Engineer: What is the target, and where does the binder sit on it?

Analyst: It is a bacterial tRNA (Mo5U34)-methyltransferase, or possibly one domain of it. The site spans strands, a neighbouring helix and nearby loops. Structures and outcomes here are all computed, and no experiment supports what is said about binding.

Engineer: The target sequence is: MLYHRKSPLDHLSQLKAQLVRGGELVLETLVIDGDINDVLVPADRYAKMKNIYFIPSVAALINWLEKVGFKNVRCVDEAITTLEEQRKTDWLENESLVDFLDPNDHSKTIEGYPAPKRAVILANA

The starting binder, a nanobody numbered sequentially along its chain, is: QVQLVESGGGSVQAGGSLRLSCAASGQTSSIAAMGWFRQAPGKEREGVAALHIRIGRTYYADSVKGRFTVSLDNAKNTVYLQMNSLKPEDTALYYCAANVEATAGMLNAETYDYWGQGTQVTVSA

Folding the sequences together gives this model.
């Protein structure tokens, strides 16, 4: 997962190297709301997960992909993970999303960060 | 952990049809993509068809486009491969695979984390 990488741009370069020229990347990862300059760097944990280093905005992630040489970079899906989605698709490290959220404000994680949001980005090598 | 079990393989004459099934069990909510791969004797494993679960986007090898269709029954955690107009060159051991993370390419075997044991498809002239 991109957000577990200490060097996210190097990871994106490695993904590009696995593709033939013009091959398509499908990238599903955590994002935050924001502009091209917004990257969340959690102080310790994010949604009780350790080893979360960088969570970019969609705009920042598109910029990162373009900087490592991908073409036709676009976001094709973006959604906040909901309790209804949790009942159909369990959170990877835990069986219940609600345990990671602020019990008084489900728009936030228990640590006070924005609740998990996922995006699917398409790009060509 | 995810377990994958293929079924529906068999022998058919050229021009015939088969439908393969792959039932997923375990932590299936963590699955981001499912794909079908095949390996003929003495050849490398190759991607046949794949589906990204969140966005519903399908991917096909050029050699099977228009003949094969991948589909998902999300309620049963089962992916299908409908194989029509079968040719002797489609003879192979067919594997189901699943990916729980972002992939560099949907038909790239190296990006898939979990594999079934395979089901044999034999197409006679």
């Amino acid at each position: 997962m991109l957000y577990h990488r200490k060097s996210p741009l190097d990871h994106l370069s490695q993904l590009k190297a696995q593709l033939v020229r013009g091959g398509e990347l499908v990238l599903e990862t955590l994002v935050i709301d924001g502009d091209i300059n917004d990257v969340l760097v959690p102080a310790d944990r994010y949604a009780k997960m350790k080893n979360i280093y960088f969570i970019p905005s969609v705009a920042a992630l598109i910029n990162w992909l373009e900087k490592v040489g991908f073409k036709n970079v676009r976001c094709v899906d973006e959604a906040i993970t909901t309790l209804e989605e949790q009942r159909k698709t369990d959170w990877l490290e835990n069986e219940s999303l609600v345990d990671f959220l602020d019990p008084n404000d489900h728009s936030k994680t228990i640590e006070g960060y924005p609740a998990p949001k996922r995006a699917v980005i398409l790009a060509n090598a | 952990q995810v377990q994958l079990v293929e079924s529906g393989g068999g022998s058919v004459q050229a021009g015939g049809s088969l439908r393969l099934s792959c039932a997923a069990s375990g932590q299936t909510s963590s699955i981001a993509a499912m794909g079908w791969f095949r390996q003929a004797p003495g050849k490398e494993r190759e991607g046949v068809a794949a589906l990204h679960i969140r966005i519903g986007r399908t991917y096909y090898a050029d050699s099977v486009k228009g003949r094969f269709t991948v589909s998902l029954d999300n309620a049963k955690n089962t992916v299908y491969l409908q194989m029509n107009s079968l040719k002797p060159e489609d003879t192979a051991l067919y594997y189901c695979a699943a990916n729980v993370e972002a992939t560099a390419g949907m038909l790239n075997a190296e990006t898939y984390d979990y594999w079934g044991q395979g089901t044999q498809v034999t197409v006679s002239a």

How do they meet?

Analyst: The binder's CDR2 loop lies across the target's strands, meeting hydrophobic Val26 and Val120 and acidic Glu24, Glu28 and Asp77. CDR3 runs beside the strand containing Val26 and reaches the target's Leu15 and Leu19. Each trial makes replacements in the reference, the best binder so far.

Engineer: The first trial changes serine 29 to asparagine in CDR1 and alanine 102 to valine in CDR3. What happens?

Analyst: It ranks about the same, so the reference stays. Asn29 only grazes the target's Arg87. Val102 trades contact with target Leu27 for Val26 and a backbone hydrogen bond to Glu28, but other hydrophobic contacts come and go, with no net benefit.

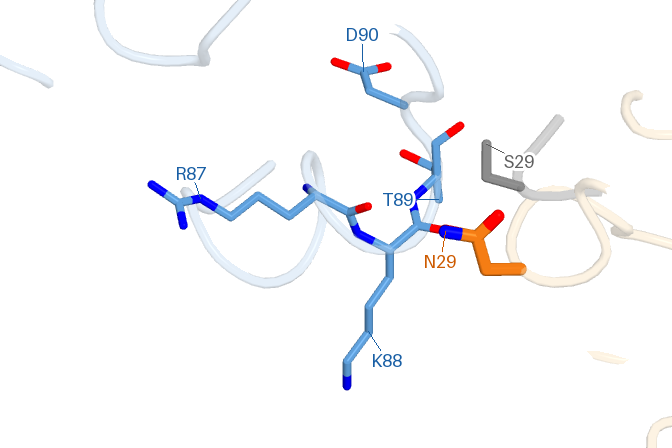
Serine 29 to asparagine near target Arg87 and Lys88, with the old side chain gray, the new one orange and target residues blue. The close-ups each come from a single predicted structure, whose polar contacts are dashed; some don't hold up in repeat predictions, and the text doesn't count them.

Engineer: What about histidine 52 to aspartate in CDR2, with threonine 103 to aspartate in CDR3?

Analyst: Predicted affinity decreases sharply, and the binder cannot be placed reliably. In the reference, His52 hydrogen-bonds to target Glu28, while Thr103 pairs its backbone with target Val26. Aspartates could be repelled by the glutamate or be costly to bury.

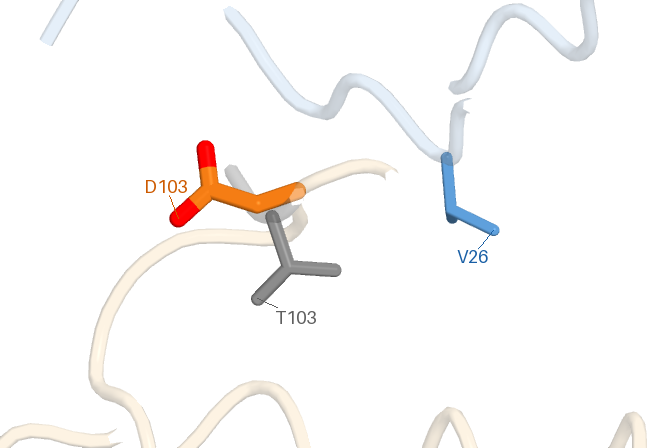
Threonine 103 to aspartate, laid onto the reference pose beside target Val26.

Engineer: And arginine 54 to tyrosine with glutamate 101 to tryptophan?

Analyst: That ranks far worse, with no trustworthy pose. Tyrosine cannot make Arg54's salt bridges to target Asp77 and Glu85, and tryptophan may crowd target Met1, which Glu101 touches. Either could be responsible.

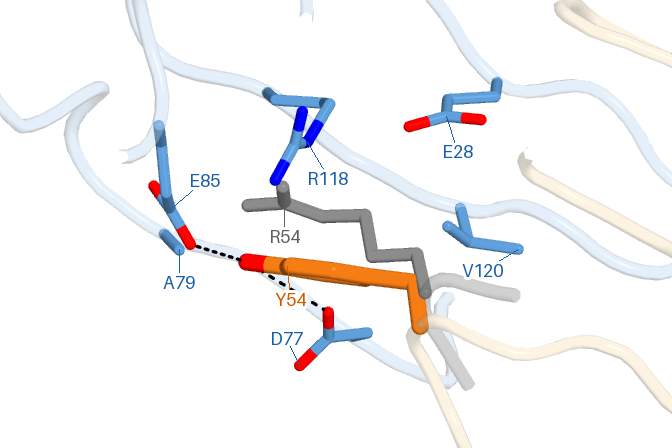
Arginine 54 to tyrosine among target Glu28, Asp77, Glu85 and Arg118.

Engineer: How does glutamate 101 to serine fare with glycine 105 to leucine?

Analyst: Predicted affinity increases greatly, and this becomes the reference. Gly105 only skims the target, whereas Leu105 nestles against its Leu15, Gln18, Leu19 and Leu25. The pose shifts, with backbone hydrogen bonds from Ser101 to target Met1 and from Ala102 to target Glu28. Filling that largely hydrophobic patch probably helps, though the serine may share the credit.

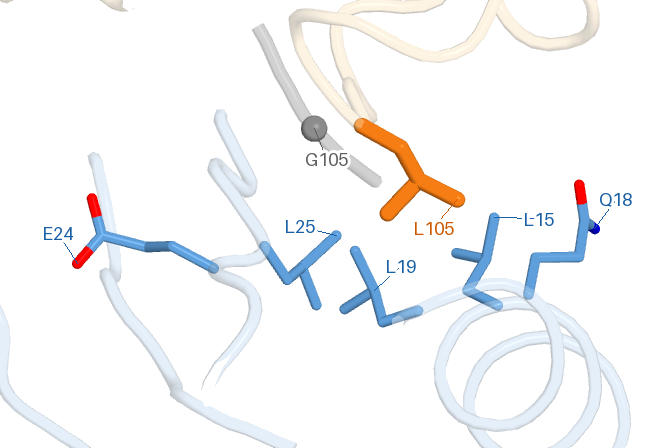
Glycine 105 to leucine beside target Leu15, Gln18, Leu19 and Leu25.

Engineer: What comes of alanine 102 to glycine and alanine 104 to leucine?

Analyst: The pair ranks better and is carried forward. Gly102 gives up side-chain contact with target Met1 and Glu28 but keeps its backbone bond to Glu28. Leu104 keeps the backbone bond to target Val26 and also rests against that valine, plausibly shielding the strand pairing from water.

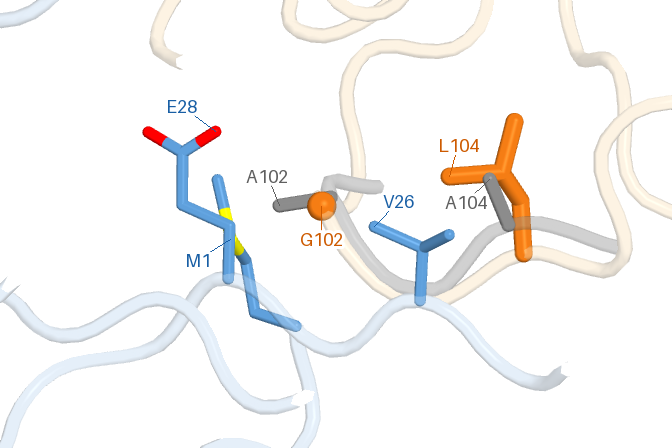
Alanine 102 to glycine and alanine 104 to leucine, with target Met1, Val26 and Glu28.

Engineer: Suppose we take serine 29 to lysine and, in CDR2, arginine 57 to leucine?

Analyst: That is computed to be unfavorable. Leu57 still touches target Leu122 but loses the arginine's salt bridge to Glu24, which may matter more than relieving the like charge near target Arg74. Lys29 also puts its positive side chain against target Lys88.

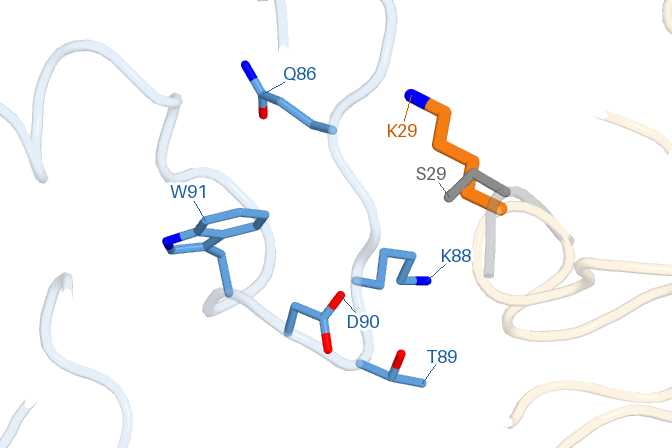
Serine 29 to lysine near target Lys88, Thr89 and Asp90.

Engineer: And tyrosine 59 to arginine in CDR2, with threonine 103 to isoleucine?

Analyst: This ranks better, giving a new reference. Where Thr103 meets target Leu27, Ile103 reaches Met1, Leu2 and Leu15, all suitable partners for a nonpolar side chain. Arg59 loses the tyrosine's hydrogen bond to target Glu24 and its contact with Val26, only brushing Glu24. That suggests the isoleucine drives the gain, without isolating it.

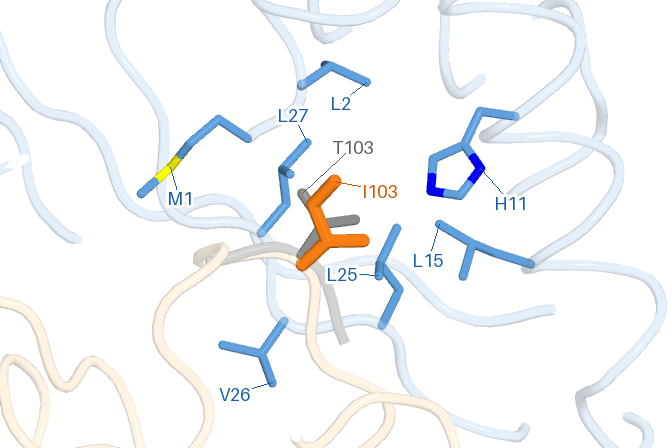
Threonine 103 to isoleucine among target Met1, Leu2, Leu15 and Leu27.

Engineer: What does leucine 105 to isoleucine do, together with threonine 111 to serine in CDR3?

Analyst: Predicted affinity is essentially unchanged, and neither is kept. Ile105 holds only target Leu19 from the leucine's patch, and position 111 makes no lasting contact either way. The contacts don't explain why the thinner packing costs so little.

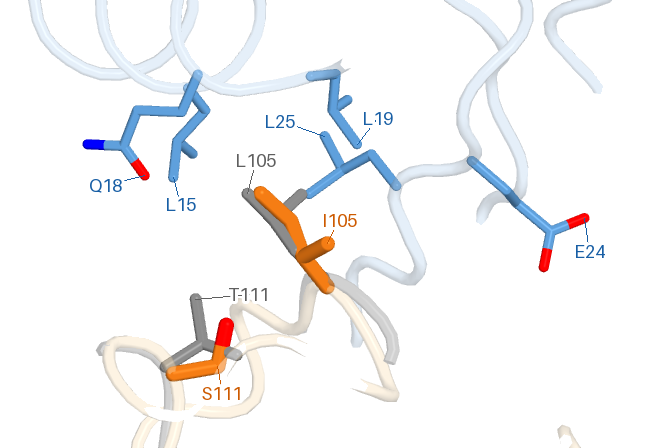
Leucine 105 to isoleucine and threonine 111 to serine, shown with target Leu15, Gln18, Leu19 and Leu25.

Engineer: How about arginine 54 to aspartate with serine 101 to isoleucine?

Analyst: It is computed to be strongly unfavorable, and no dependable complex emerges. In the reference, Arg54 forms salt bridges with target Glu28, Asp77 and Glu85, so reversing its charge probably turns attraction into repulsion. Isoleucine may also fit poorly where Ser101 lightly touches target Met1.

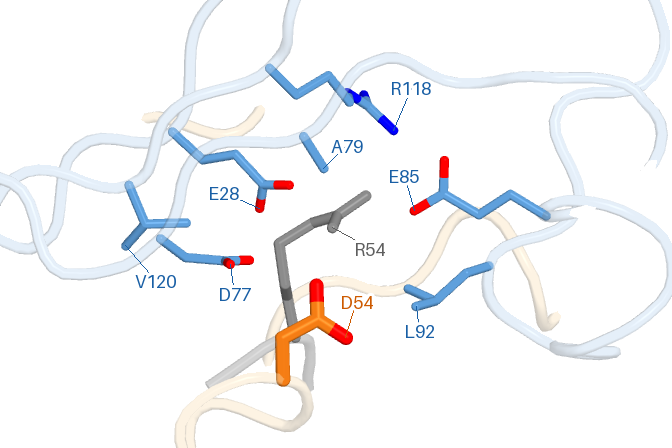
Arginine 54 to aspartate near target Glu28, Asp77 and Glu85.

Engineer: And serine 29 to tryptophan with leucine 105 to methionine?

Analyst: It ranks level with the reference, which stays. Even tryptophan only skims target Lys88 and Thr89, so position 29 seems peripheral. Met105 retains target Gln18 and Leu19 while losing Leu15 and Leu25, apparently enough for a flexible hydrophobic substitute.

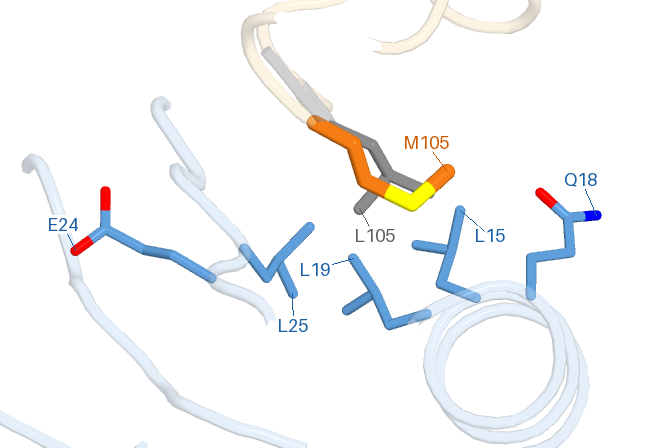
Leucine 105 to methionine beside target Leu15, Gln18, Leu19 and Leu25.

Engineer: What follows from histidine 52 to asparagine and serine 101 to glycine?

Analyst: Predicted affinity decreases steeply. Asn52 hardly reaches target Val26 and loses the histidine's contact with Val120 and hydrogen bond to Glu28. Nearby Arg54 loses its salt bridges to target Asp77 and Glu85, so the histidine may help seat CDR2. Gly101 stays in faint contact with target Met1, though its flexibility could contribute.

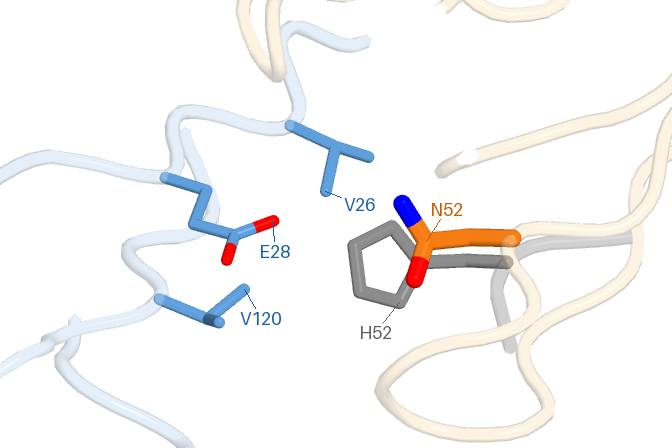
Histidine 52 to asparagine, with target Val26, Glu28 and Val120.

Engineer: Take alanine 32 to lysine in CDR1 and methionine 106 to glutamate in CDR3. How do they rank?

Analyst: Better, and both enter the reference. Lys32 lies against target Glu28, which alanine scarcely reaches, a plausible charge match despite target Arg118 nearby. Glu106 exchanges the methionine's contact with target Val26 for Gly23 and Glu24, and hydrogen-bonds to the Glu24 backbone. That appears to extend the pairing along the strand.

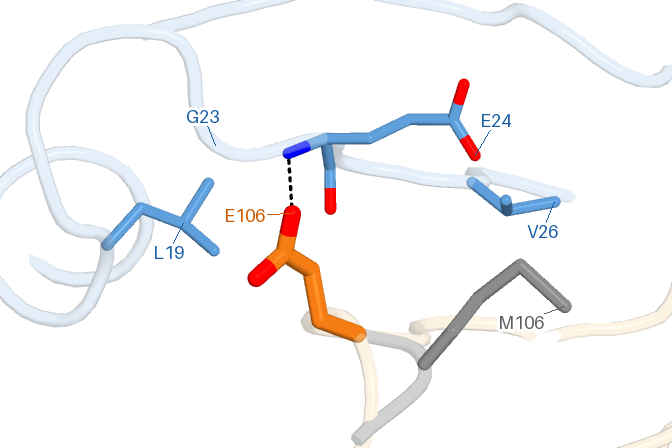
Methionine 106 to glutamate near target Gly23, Glu24 and Val26.

Engineer: What about arginine 57 to glutamine with leucine 105 to phenylalanine?

Analyst: It ranks worse. Phe105 reaches the same target residues as leucine, but Gln57 loses the salt bridge to target Glu24, and Glu106 loses its backbone pairing there. The earlier leucine at 57 also came with a decline, which points toward the missing positive charge, though it doesn't clear the phenylalanine.

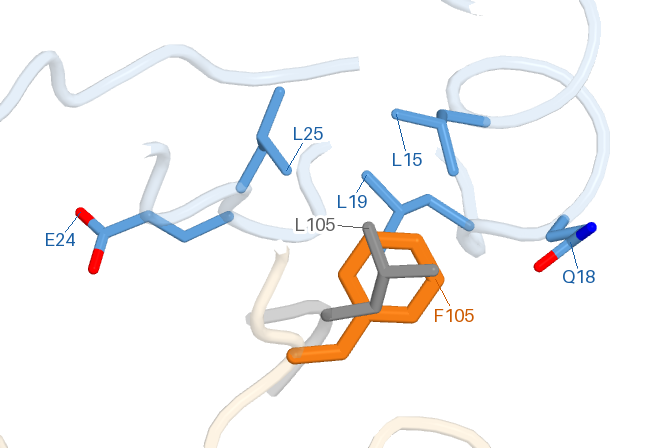
Leucine 105 to phenylalanine against target Leu15, Gln18, Leu19 and Leu25.

Engineer: And isoleucine 55 to phenylalanine in CDR2, with isoleucine 103 to asparagine?

Analyst: Those are computed to be highly unfavorable. Phe55 keeps target Val76 and Val120 and swaps Asp77 for Leu122. Asn103 hydrogen-bonds to target His11 but loses Leu27, leaving a polar group against Leu15, which is probably costly. Binder Leu105 also loses target Leu15, and Glu106 its backbone pairing.

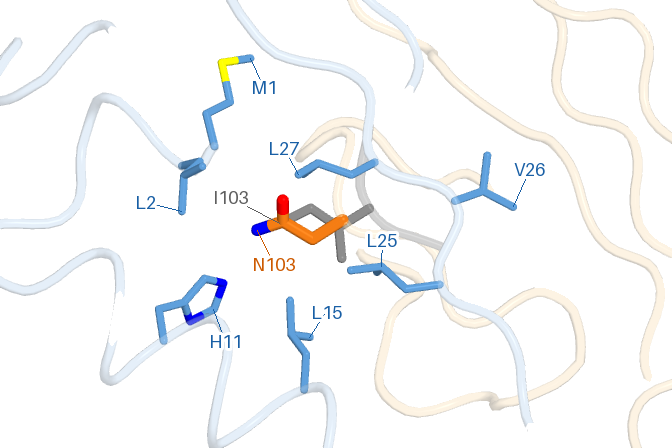
Isoleucine 103 to asparagine among target His11, Leu15 and Leu27.

Engineer: What if it is isoleucine 55 to valine and isoleucine 103 to leucine?

Analyst: Predicted affinity decreases. The shorter Val55 no longer reaches target Val76. Leu103 keeps target Leu15 and Leu27 and adds Leu2, yet Glu106 again loses its backbone pairing with target Glu24. Shape may matter here as well as hydrophobicity, at either position.

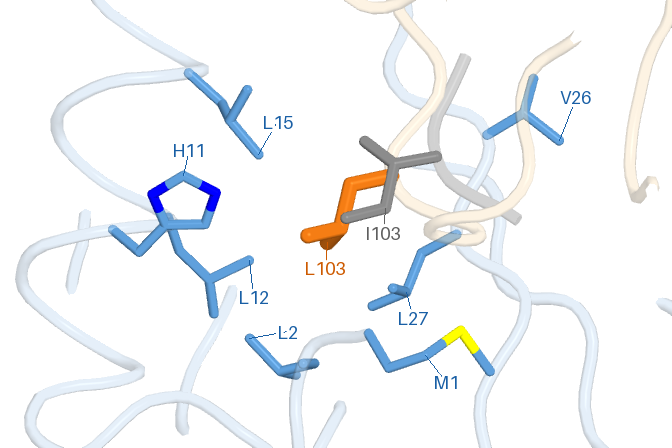
Isoleucine 103 to leucine beside target Leu2, Leu15 and Leu27.

Engineer: How do isoleucine 55 to arginine and leucine 105 to arginine fare?

Analyst: They rank far worse, and the binder finds no convincing placement. In the reference, Ile55 covers target Val76 and Val120, and Leu105 sits among target leucines. Long charged side chains probably suit these surfaces badly, even with target Asp77 close to position 55.

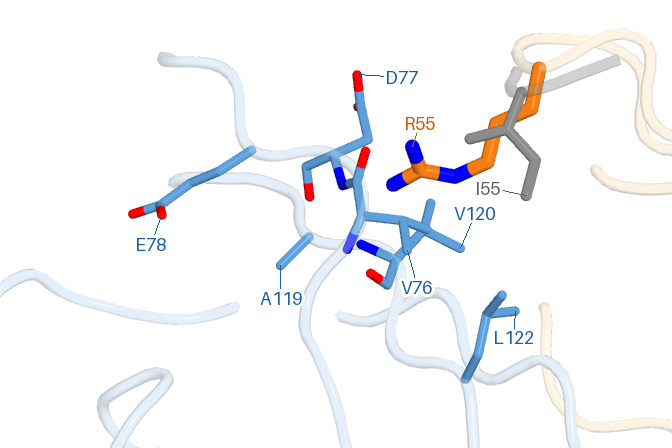
Isoleucine 55 to arginine, laid onto the reference pose near target Val76, Asp77 and Val120.

Engineer: And leucine 104 to arginine with glutamate 106 to asparagine?

Analyst: Predicted affinity decreases drastically, leaving the pose uncertain. Both original residues pair with the target strand, at Val26 and Glu24 respectively. Arginine could keep the backbone bond in principle, so a charge over the valine, or the shorter side chain at 106, may be the trouble.

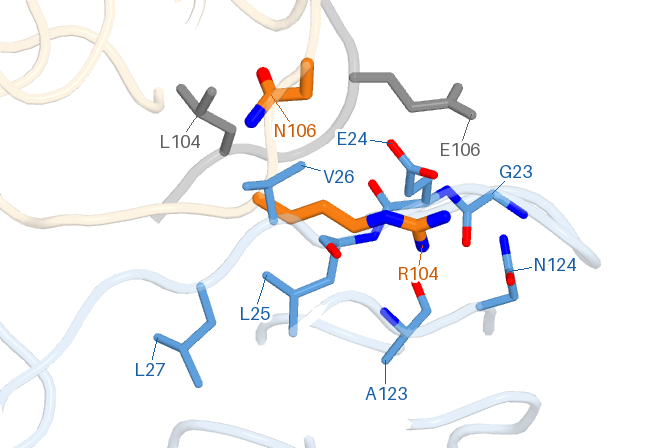
Leucine 104 to arginine and glutamate 106 to asparagine, laid onto the reference pose along target Gly23 to Leu27.

Engineer: What about threonine 28 to phenylalanine in CDR1, with serine 101 to valine?

Analyst: That also ranks far worse, without a credible pose. Binder Thr28 rests against target Trp91, where phenylalanine might be too large. Valine, like the earlier isoleucine, adds branching at 101 that could disturb CDR3 near target Met1. The slight contacts of Ser101 don't settle it.

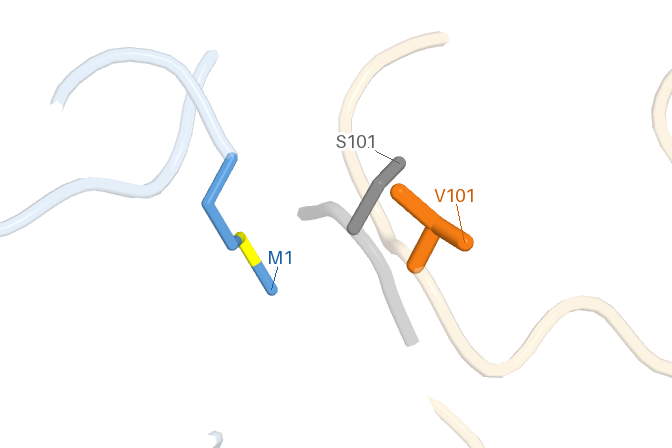
Serine 101 to valine beside target Met1.

Engineer: Which design comes out best overall?

Analyst: The reference carrying Lys32, Arg59, Ser101, Gly102, Ile103, Leu104, Leu105 and Glu106. It ranks far better than the start, and its predicted interface is confident. Its sequence is: QVQLVESGGGSVQAGGSLRLSCAASGQTSSIKAMGWFRQAPGKEREGVAALHIRIGRTRYADSVKGRFTVSLDNAKNTVYLQMNSLKPEDTALYYCAANVSGILLELNAETYDYWGQGTQVTVSA

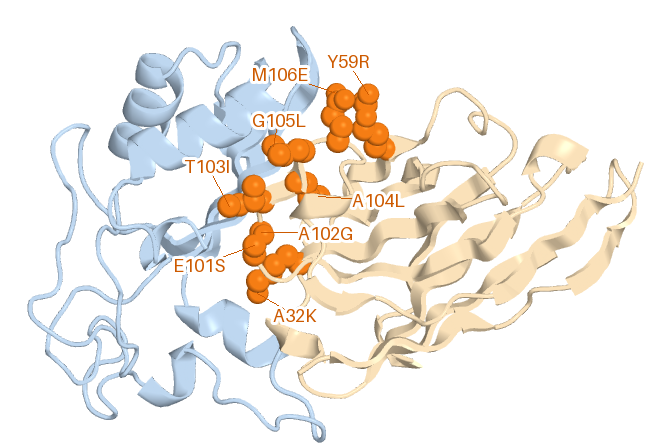
The whole final complex, with the target pale blue, the binder pale orange and side chains that differ from the start as orange spheres.

Engineer: So what does this target want from a binder?

Analyst: The predictions favor a CDR3 that pairs with the target strand, through backbone bonds from Gly102, Leu104 and Glu106 to target Glu28, Val26 and Glu24. Hydrophobic side chains belong along that stretch: isoleucine at 103 for target Leu15 and Leu27, leucine at 104 over Val26, and leucine at 105 near Leu19, where isoleucine or methionine is tolerated.

In CDR2, they favor His52 bonding to target Glu28, Ile55 covering Val76 and Val120, and arginines at 54 and 57 facing Asp77 and Glu24. The preferred design also has serine at 101, lysine at 32 beside target Glu28, and threonine at 28 against Trp91.

They argue against losing either of those arginines or the histidine, putting charge at 55 or 103 to 105, and placing bulky or branched hydrophobic residues at 101. Since the replacements all come in pairs, each single-position preference remains an inference.